# Side-chain changes in a minibinder against a cupredoxin domain

The surface covered by this 85-residue minibinder belonged to a cupredoxin domain-containing protein from Enterobacterales. It offered a phenylalanine on a loop, a cluster of acidic side chains, and a strand with backbone groups available for pairing. All structures and binding outcomes described here were computed, and none was measured.

Target sequence: MRLTLTTLLFLSFLSIARADERPVFNLELTEKGFIPEILNVPANTRIKIKMLNSTTKVAELESFDMKFEKIATPGNSITVLTGPLHPGDYTFFDDYSVNNLRGKVVAKGISK

Starting binder sequence: PSLLARIMVRRLRRIYRREFRKFLRRYARLRRRGKTDGEAARALKILYARYMAFKAMYRRMVIALAGPEAFLEDDFQADEDDDDQ

At the start, binder residues F20, F23, L24 and Y27 of helix 1, with Y48 and Y51 of helix 2, surrounded target F64. The binder's K55 and R59 faced the target's acidic cluster of E60, E62, E69 and D95. Helix 3 lay against target V58, I71 and T73, and a short binder strand paired with the backbone of target K67 and E69.

Each candidate was made from the baseline, meaning the best design up to that point, and compared with it. All changes were in the binder.

## Y27→I

The change Y27→I in helix 1 lowered predicted affinity. Tyrosine had rested against target F64, whereas the isoleucine candidate could not be placed reliably on the target. A branched aliphatic side chain may have been a poor substitute for contact between rings, and Y27 stayed.

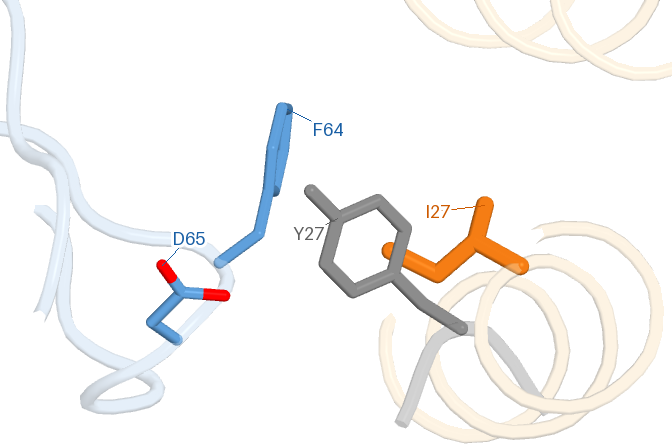
Y27→I beside target F64 and D65, with the old side chain in gray, the new one in orange and target residues in blue. Throughout, dashed lines are the polar contacts of just the one model drawn; some don't hold up in repeat predictions, and the text doesn't count them.

## Y27→K + F71→I

With Y27→K + F71→I, the candidate was predicted to bind worse. The replaced rings, in helices 1 and 3, had contacted target F64 and I71 respectively. No dependable model of the complex emerged, so the effects of the two changes could not be separated. Neither was kept.

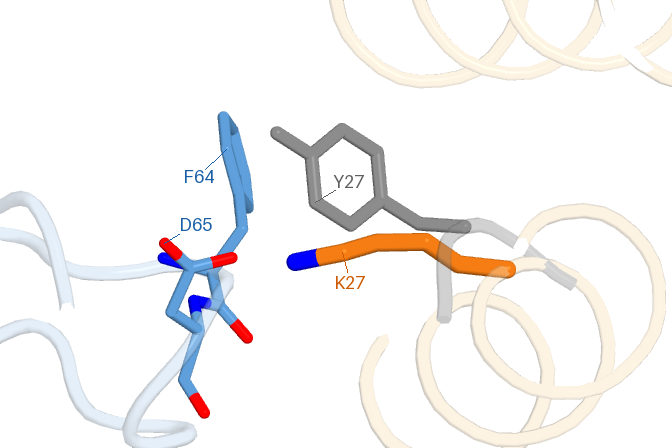
Y27→K with target F64 and D65.

## F71→L

Predicted binding improved with F71→L, which entered the baseline. In helix 3, phenylalanine had pressed against target I71, while leucine only grazed target I71 and Y96. Elsewhere, binder Y51 gained a hydrogen bond to target E69, and binder D81 a salt bridge to target R46. The smaller side chain perhaps let other parts of the binder settle more favorably.

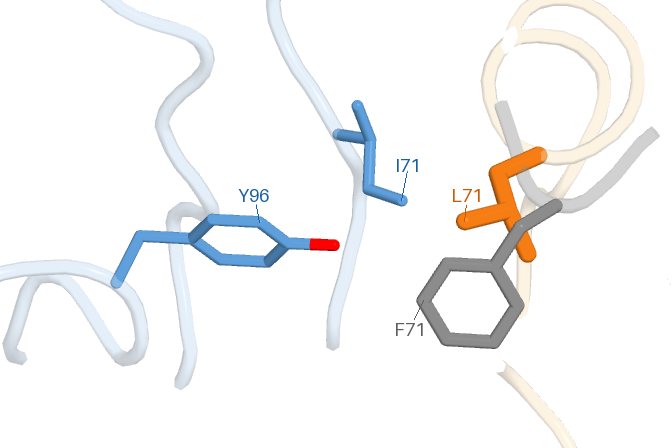
F71→L with target I71 and Y96.

## R31→K

R31→K in helix 1 gave higher predicted affinity and was carried forward. Arginine had formed a salt bridge with target D65, and lysine did the same. Either positive charge complemented this acidic loop residue, so the contacts did not explain the preference.

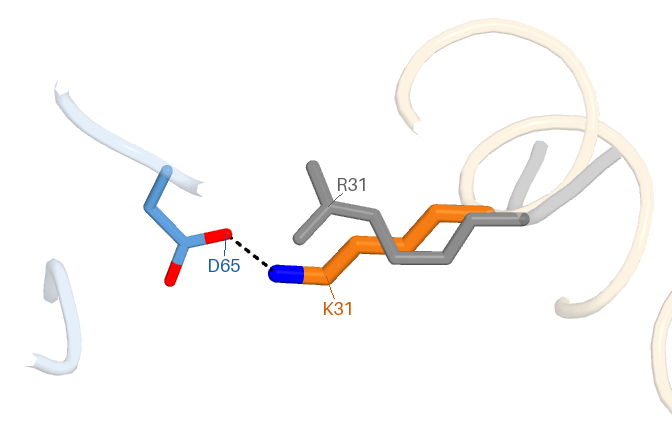
R31→K with target D65.

## K55→R + D75→W

The pair K55→R + D75→W reduced predicted binding and was dropped. K55 in helix 2 had made salt bridges with target E60, E62, E69 and D95, and D75 in the binder strand had made one with target K70. Arginine preserved a charge in a different shape, while tryptophan replaced a charge with bulk. The candidate's position on the target was uncertain, and either change could have been responsible.

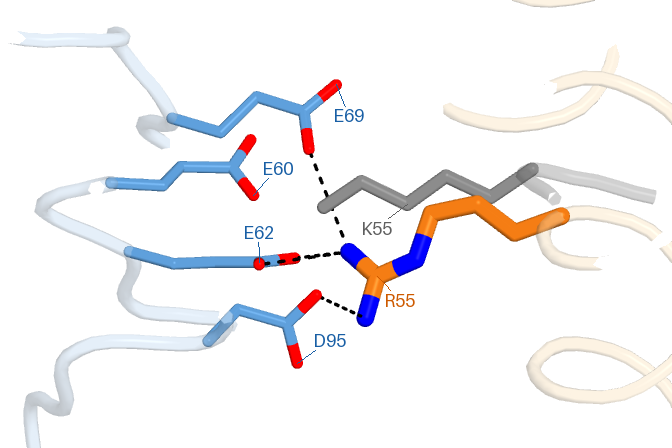
K55→R with target E60, E62, E69 and D95.

## K55→R

On its own, K55→R made predicted affinity far lower. Lysine's salt bridges to the target's acidic cluster gave way to a complex that could not be modelled with confidence. Positive charge alone was apparently insufficient: lysine's compact ammonium group may have fitted among the carboxylates where arginine's broad, flat guanidinium could not. The baseline kept K55.

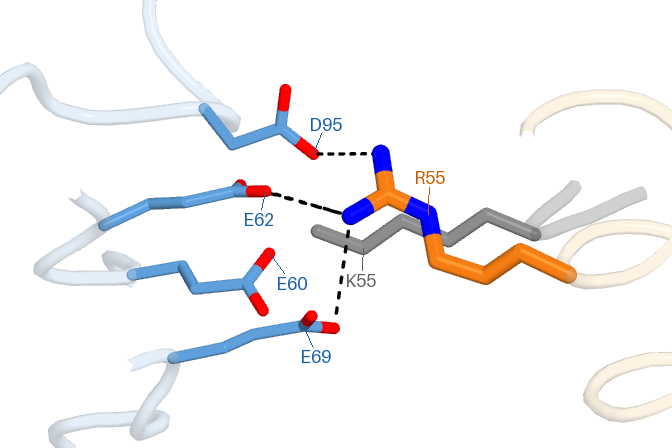
K55→R beside target E60, E62, E69 and D95.

## D74→N

The D74→N candidate was predicted to bind better and became the baseline. In the loop before the binder strand, aspartate had only brushed target K70 and I71, but asparagine formed a hydrogen bond to target E69. Swapping a negative charge for a neutral hydrogen-bond donor plausibly suited this acidic neighborhood. Binder F20 also shifted from target K67 to F64, binder L72 gained contact with target V58, and binder F76 lost its packing against target E69.

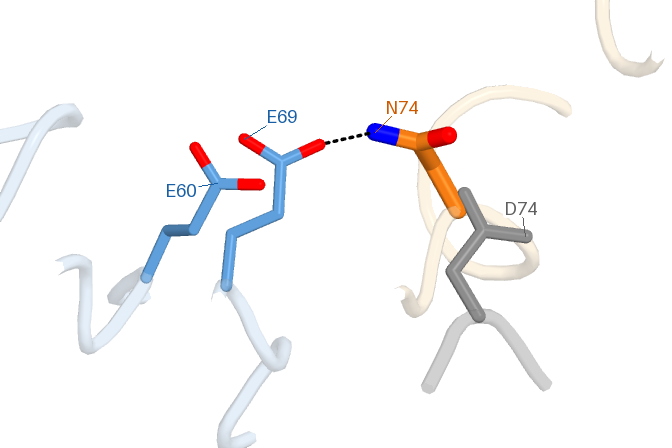
D74→N with target E60 and E69.

## F76→M

Predicted affinity was lower after F76→M in the binder strand, so phenylalanine remained. Both residues made the backbone hydrogen bond to target E69, and methionine also leaned against that residue. Binder F20, however, lost contact with target F64, which may have outweighed the local gain.

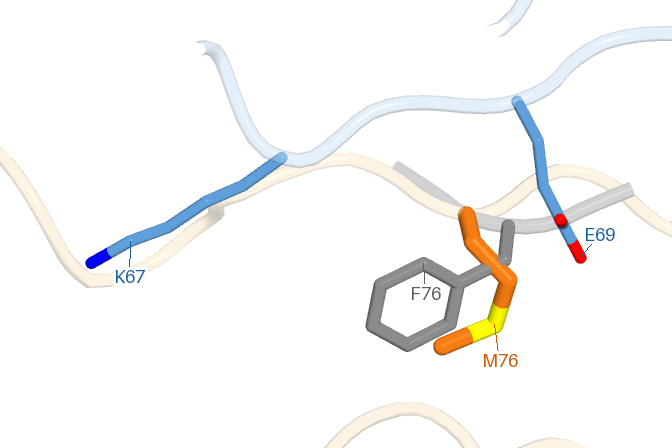
F76→M with target K67 and E69.

## D75→N

D75→N left predicted binding essentially unchanged and was not adopted. Aspartate and asparagine both lay against target K70. In this baseline the strand's aspartate made no salt bridge there, which may explain why its charge seemed dispensable.

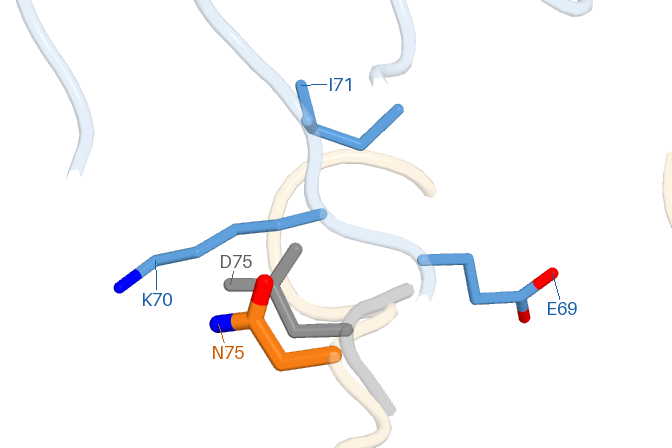
D75→N with target E69, K70 and I71.

## Y27→F

With Y27→F, predicted affinity was about the same, and the baseline retained tyrosine. Phenylalanine preserved the contact with target F64. Elsewhere, binder L72 gained contact with target I71, and binder Q77 lost packing against target L81. Set beside the isoleucine result, this suggested that the ring at position 27 mattered more than its hydroxyl.

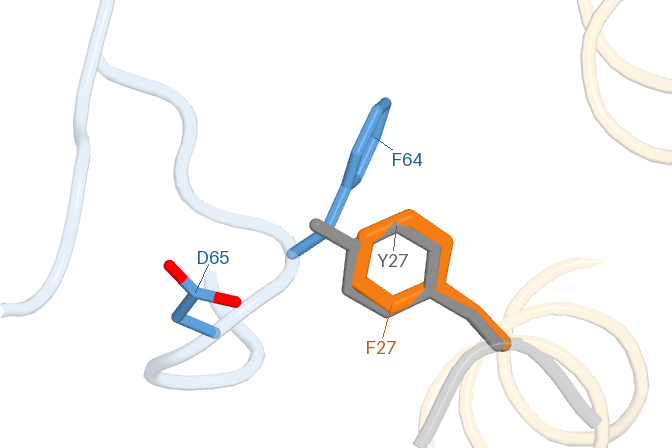
Y27→F with target F64 and D65.

## Y48→V

Y48→V in helix 2 improved predicted binding and joined the baseline. Tyrosine had sat against target F64, which the shorter valine scarcely reached. The contacts offered no clear reason for the gain, although the result implied that not every ring around target F64 was needed.

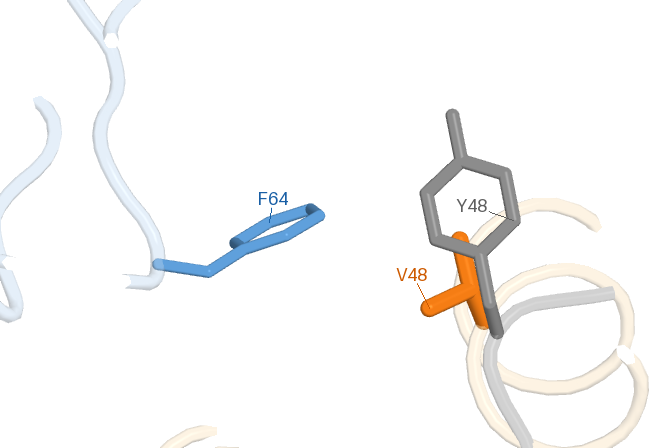
Y48→V with target F64.

## F23→W

The candidate carrying F23→W in helix 1 was predicted to bind far worse and was set aside. Tryptophan contacted target F64 as phenylalanine had, and binder Y51 gained a hydrogen bond to target E69, so the contacts did not account for the drop. One possibility was that the larger indole fitted poorly among the side chains enclosing target F64.

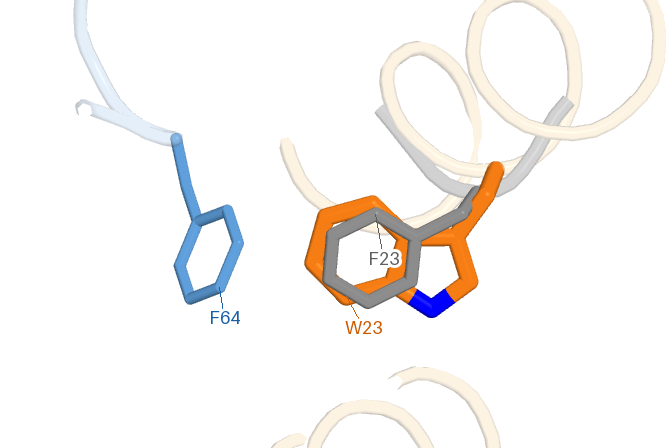
F23→W with target F64.

## F23→Y + L72→I

Together, F23→Y + L72→I gave lower predicted affinity, and neither was retained. Tyrosine maintained the contact with target F64 but brought a hydroxyl into a largely nonpolar setting. In helix 3, leucine had reached target V58 and T73, whereas isoleucine kept only T73. The added polarity, the lost contact or both could have been costly.

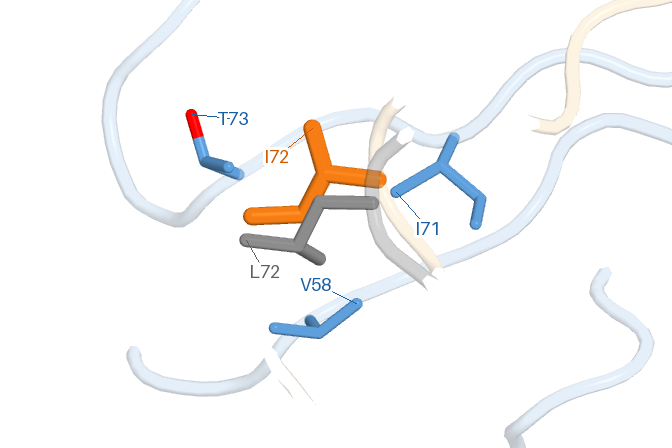
L72→I with target V58, I71 and T73.

## F23→N

Predicted binding was greatly reduced by F23→N, and F23 stayed. Phenylalanine had rested on target F64, but asparagine made no lasting contact with the target. Binder F20 moved from target F64 to F68, and binder N74 lost its hydrogen bond to target E69. New contacts from binder V48 to target F64 and binder Y51 to target E69 evidently did not compensate. With small polar and larger aromatic replacements both faring poorly, position 23 appeared to favor phenylalanine's size and nonpolar character.

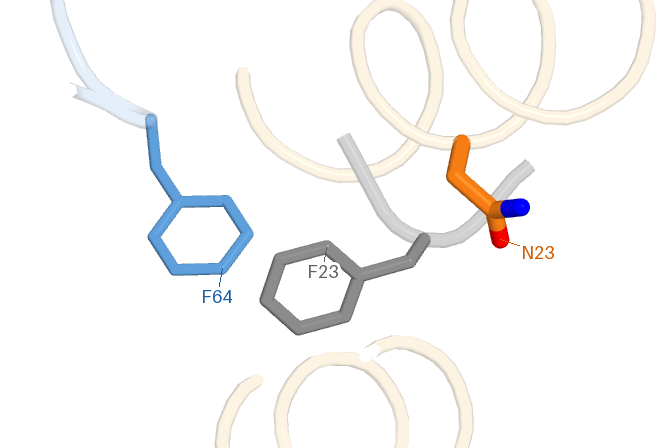
F23→N with target F64.

## Y27→Q + Q77→V

Y27→Q + Q77→V produced much lower predicted affinity and was discarded. Y27 had contacted target F64 and hydrogen-bonded to target D65, while glutamine hardly reached either. In the strand, Q77 had lain against target V80 and hydrogen-bonded to the backbone of target L81. Valine, whose side chain cannot form such a bond, held no consistent contact.

Binder F20 also lost contact with target F64, and the hydrogen bonds from binder N74 to target E69 and binder A78 to target K67 disappeared. Both the aromatic cluster and the strand pairing seemed to loosen, though neither change could be blamed alone.

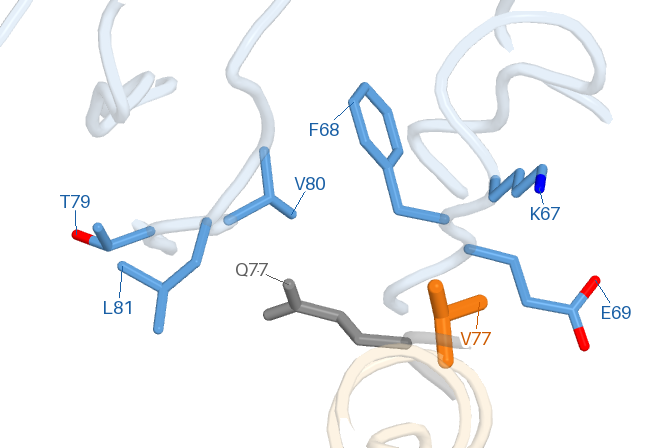
Q77→V with target K67, F68, E69, T79, V80 and L81.

## D75→S

After D75→S, predicted binding was effectively unchanged, and the baseline stood. Aspartate had contacted target K70 and hydrogen-bonded to the backbone of target I71, while serine only skimmed target E69, K70 and I71. As with asparagine, the result suggested that a small, neutral polar residue served about equally well at this strand position.

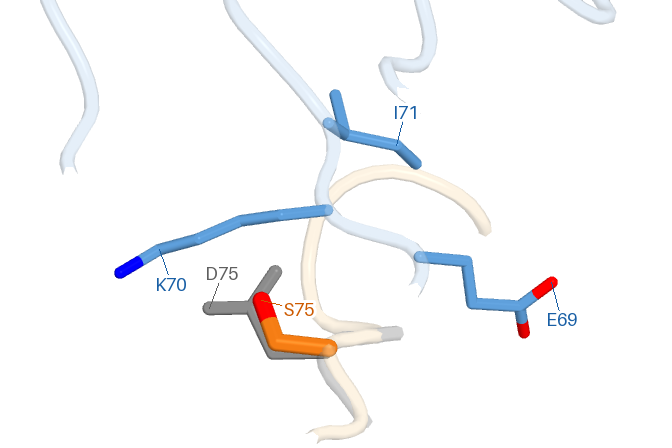
D75→S with target E69, K70 and I71.

## Y51→F + E80→L

Predicted affinity was higher with Y51→F + E80→L, and both changes were kept. In helix 2, position 51 lost its hydroxyl but stayed against target F64. In the loop after the strand, glutamate had formed a salt bridge with target R22, whereas leucine nestled against target M66, K67 and G83.

Binder Q85 also gained contact with target H86 and hydrogen bonds to the backbone of target P84 and H86, while binder Q77 lost contact with target V80. Leucine may have anchored the binder's tail, and phenylalanine may have suited the nonpolar cluster, but neither was tested alone.

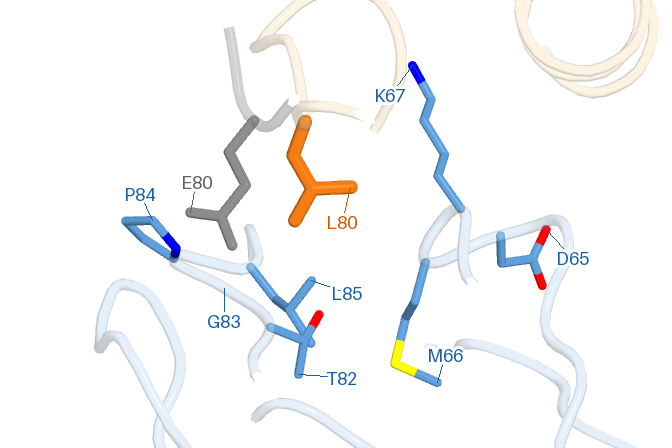
E80→L, with the old binder laid onto the new pose, beside target D65, M66, K67, T82, G83, P84 and L85.

## K55→Y + F76→N

The K55→Y + F76→N candidate was predicted to bind much worse and was not kept. K55 had bridged the target's acidic cluster, and F76 had paired with the backbone of target E69. No reliable placement was found for the candidate. A bulky neutral ring among the carboxylates was a plausible cause, although the strand change may also have contributed.

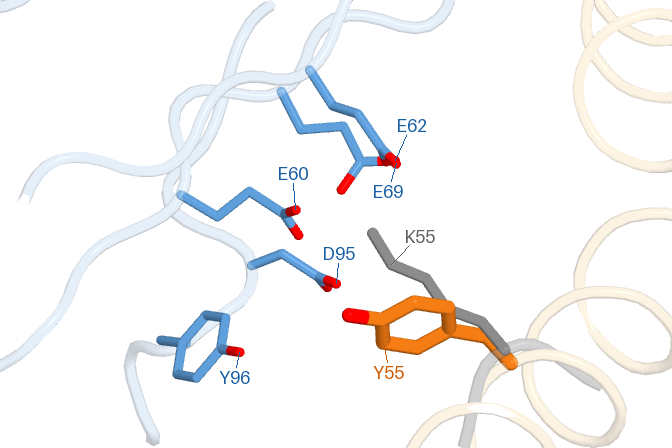
K55→Y, with the candidate laid onto the earlier design's pose, beside target E60, E62, E69, D95 and Y96.

## The final design

The best design of the series was the Y51→F + E80→L candidate. Relative to the start it carried R31→K + Y48→V + Y51→F + F71→L + D74→N + E80→L. It was predicted to bind far better than the start, and its interface was modelled with confidence.

Final binder sequence: PSLLARIMVRRLRRIYRREFRKFLRRYARLKRRGKTDGEAARALKILVARFMAFKAMYRRMVIALAGPEALLENDFQADLDDDDQ

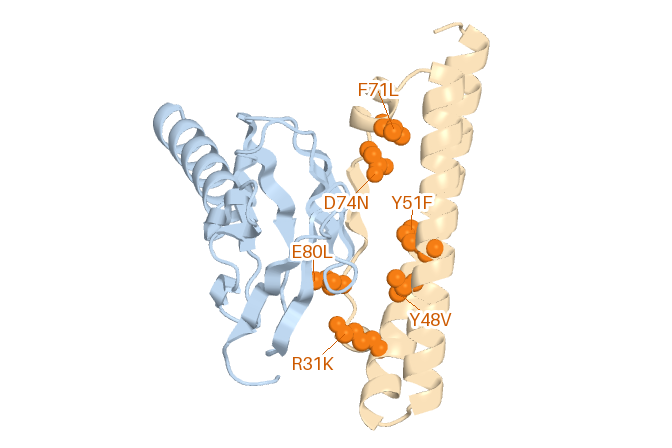
The whole final complex, with the target in pale blue, the binder in pale orange and side chains that differ from the start as orange spheres.

## What the predictions favored

Around target F64, the predictions favored a largely nonpolar enclosure, formed by binder F20, F23, L24, Y27 and F51. Position 23 did best with phenylalanine, position 27 accepted tyrosine or phenylalanine, and position 48 preferred valine to tyrosine. Next to this enclosure, lysine at binder position 31 was the preferred partner for target D65.

At the target's acidic cluster, they favored lysine at binder position 55 and neutral asparagine at 74. Binder Y16 and R59 added polar contacts there but were never varied. In helix 3, leucine was preferred to phenylalanine at 71, while L72 covered target V58 and T73.

Along the target strand, the favored design kept backbone pairing through binder F76 and A78, with Q77 hydrogen-bonding to target L81 and position 75 tolerating several small polar residues. Binder L80, introduced together with F51, covered target M66, K67 and G83, and the tail reached target H86 and Y90.

The predictions argued against arginine at binder position 55, tryptophan or asparagine at 23, methionine at 76, and loss of the ring at 27. At positions 23 and 55 especially, they favored a particular side-chain shape, since keeping aromatic character or positive charge was not enough.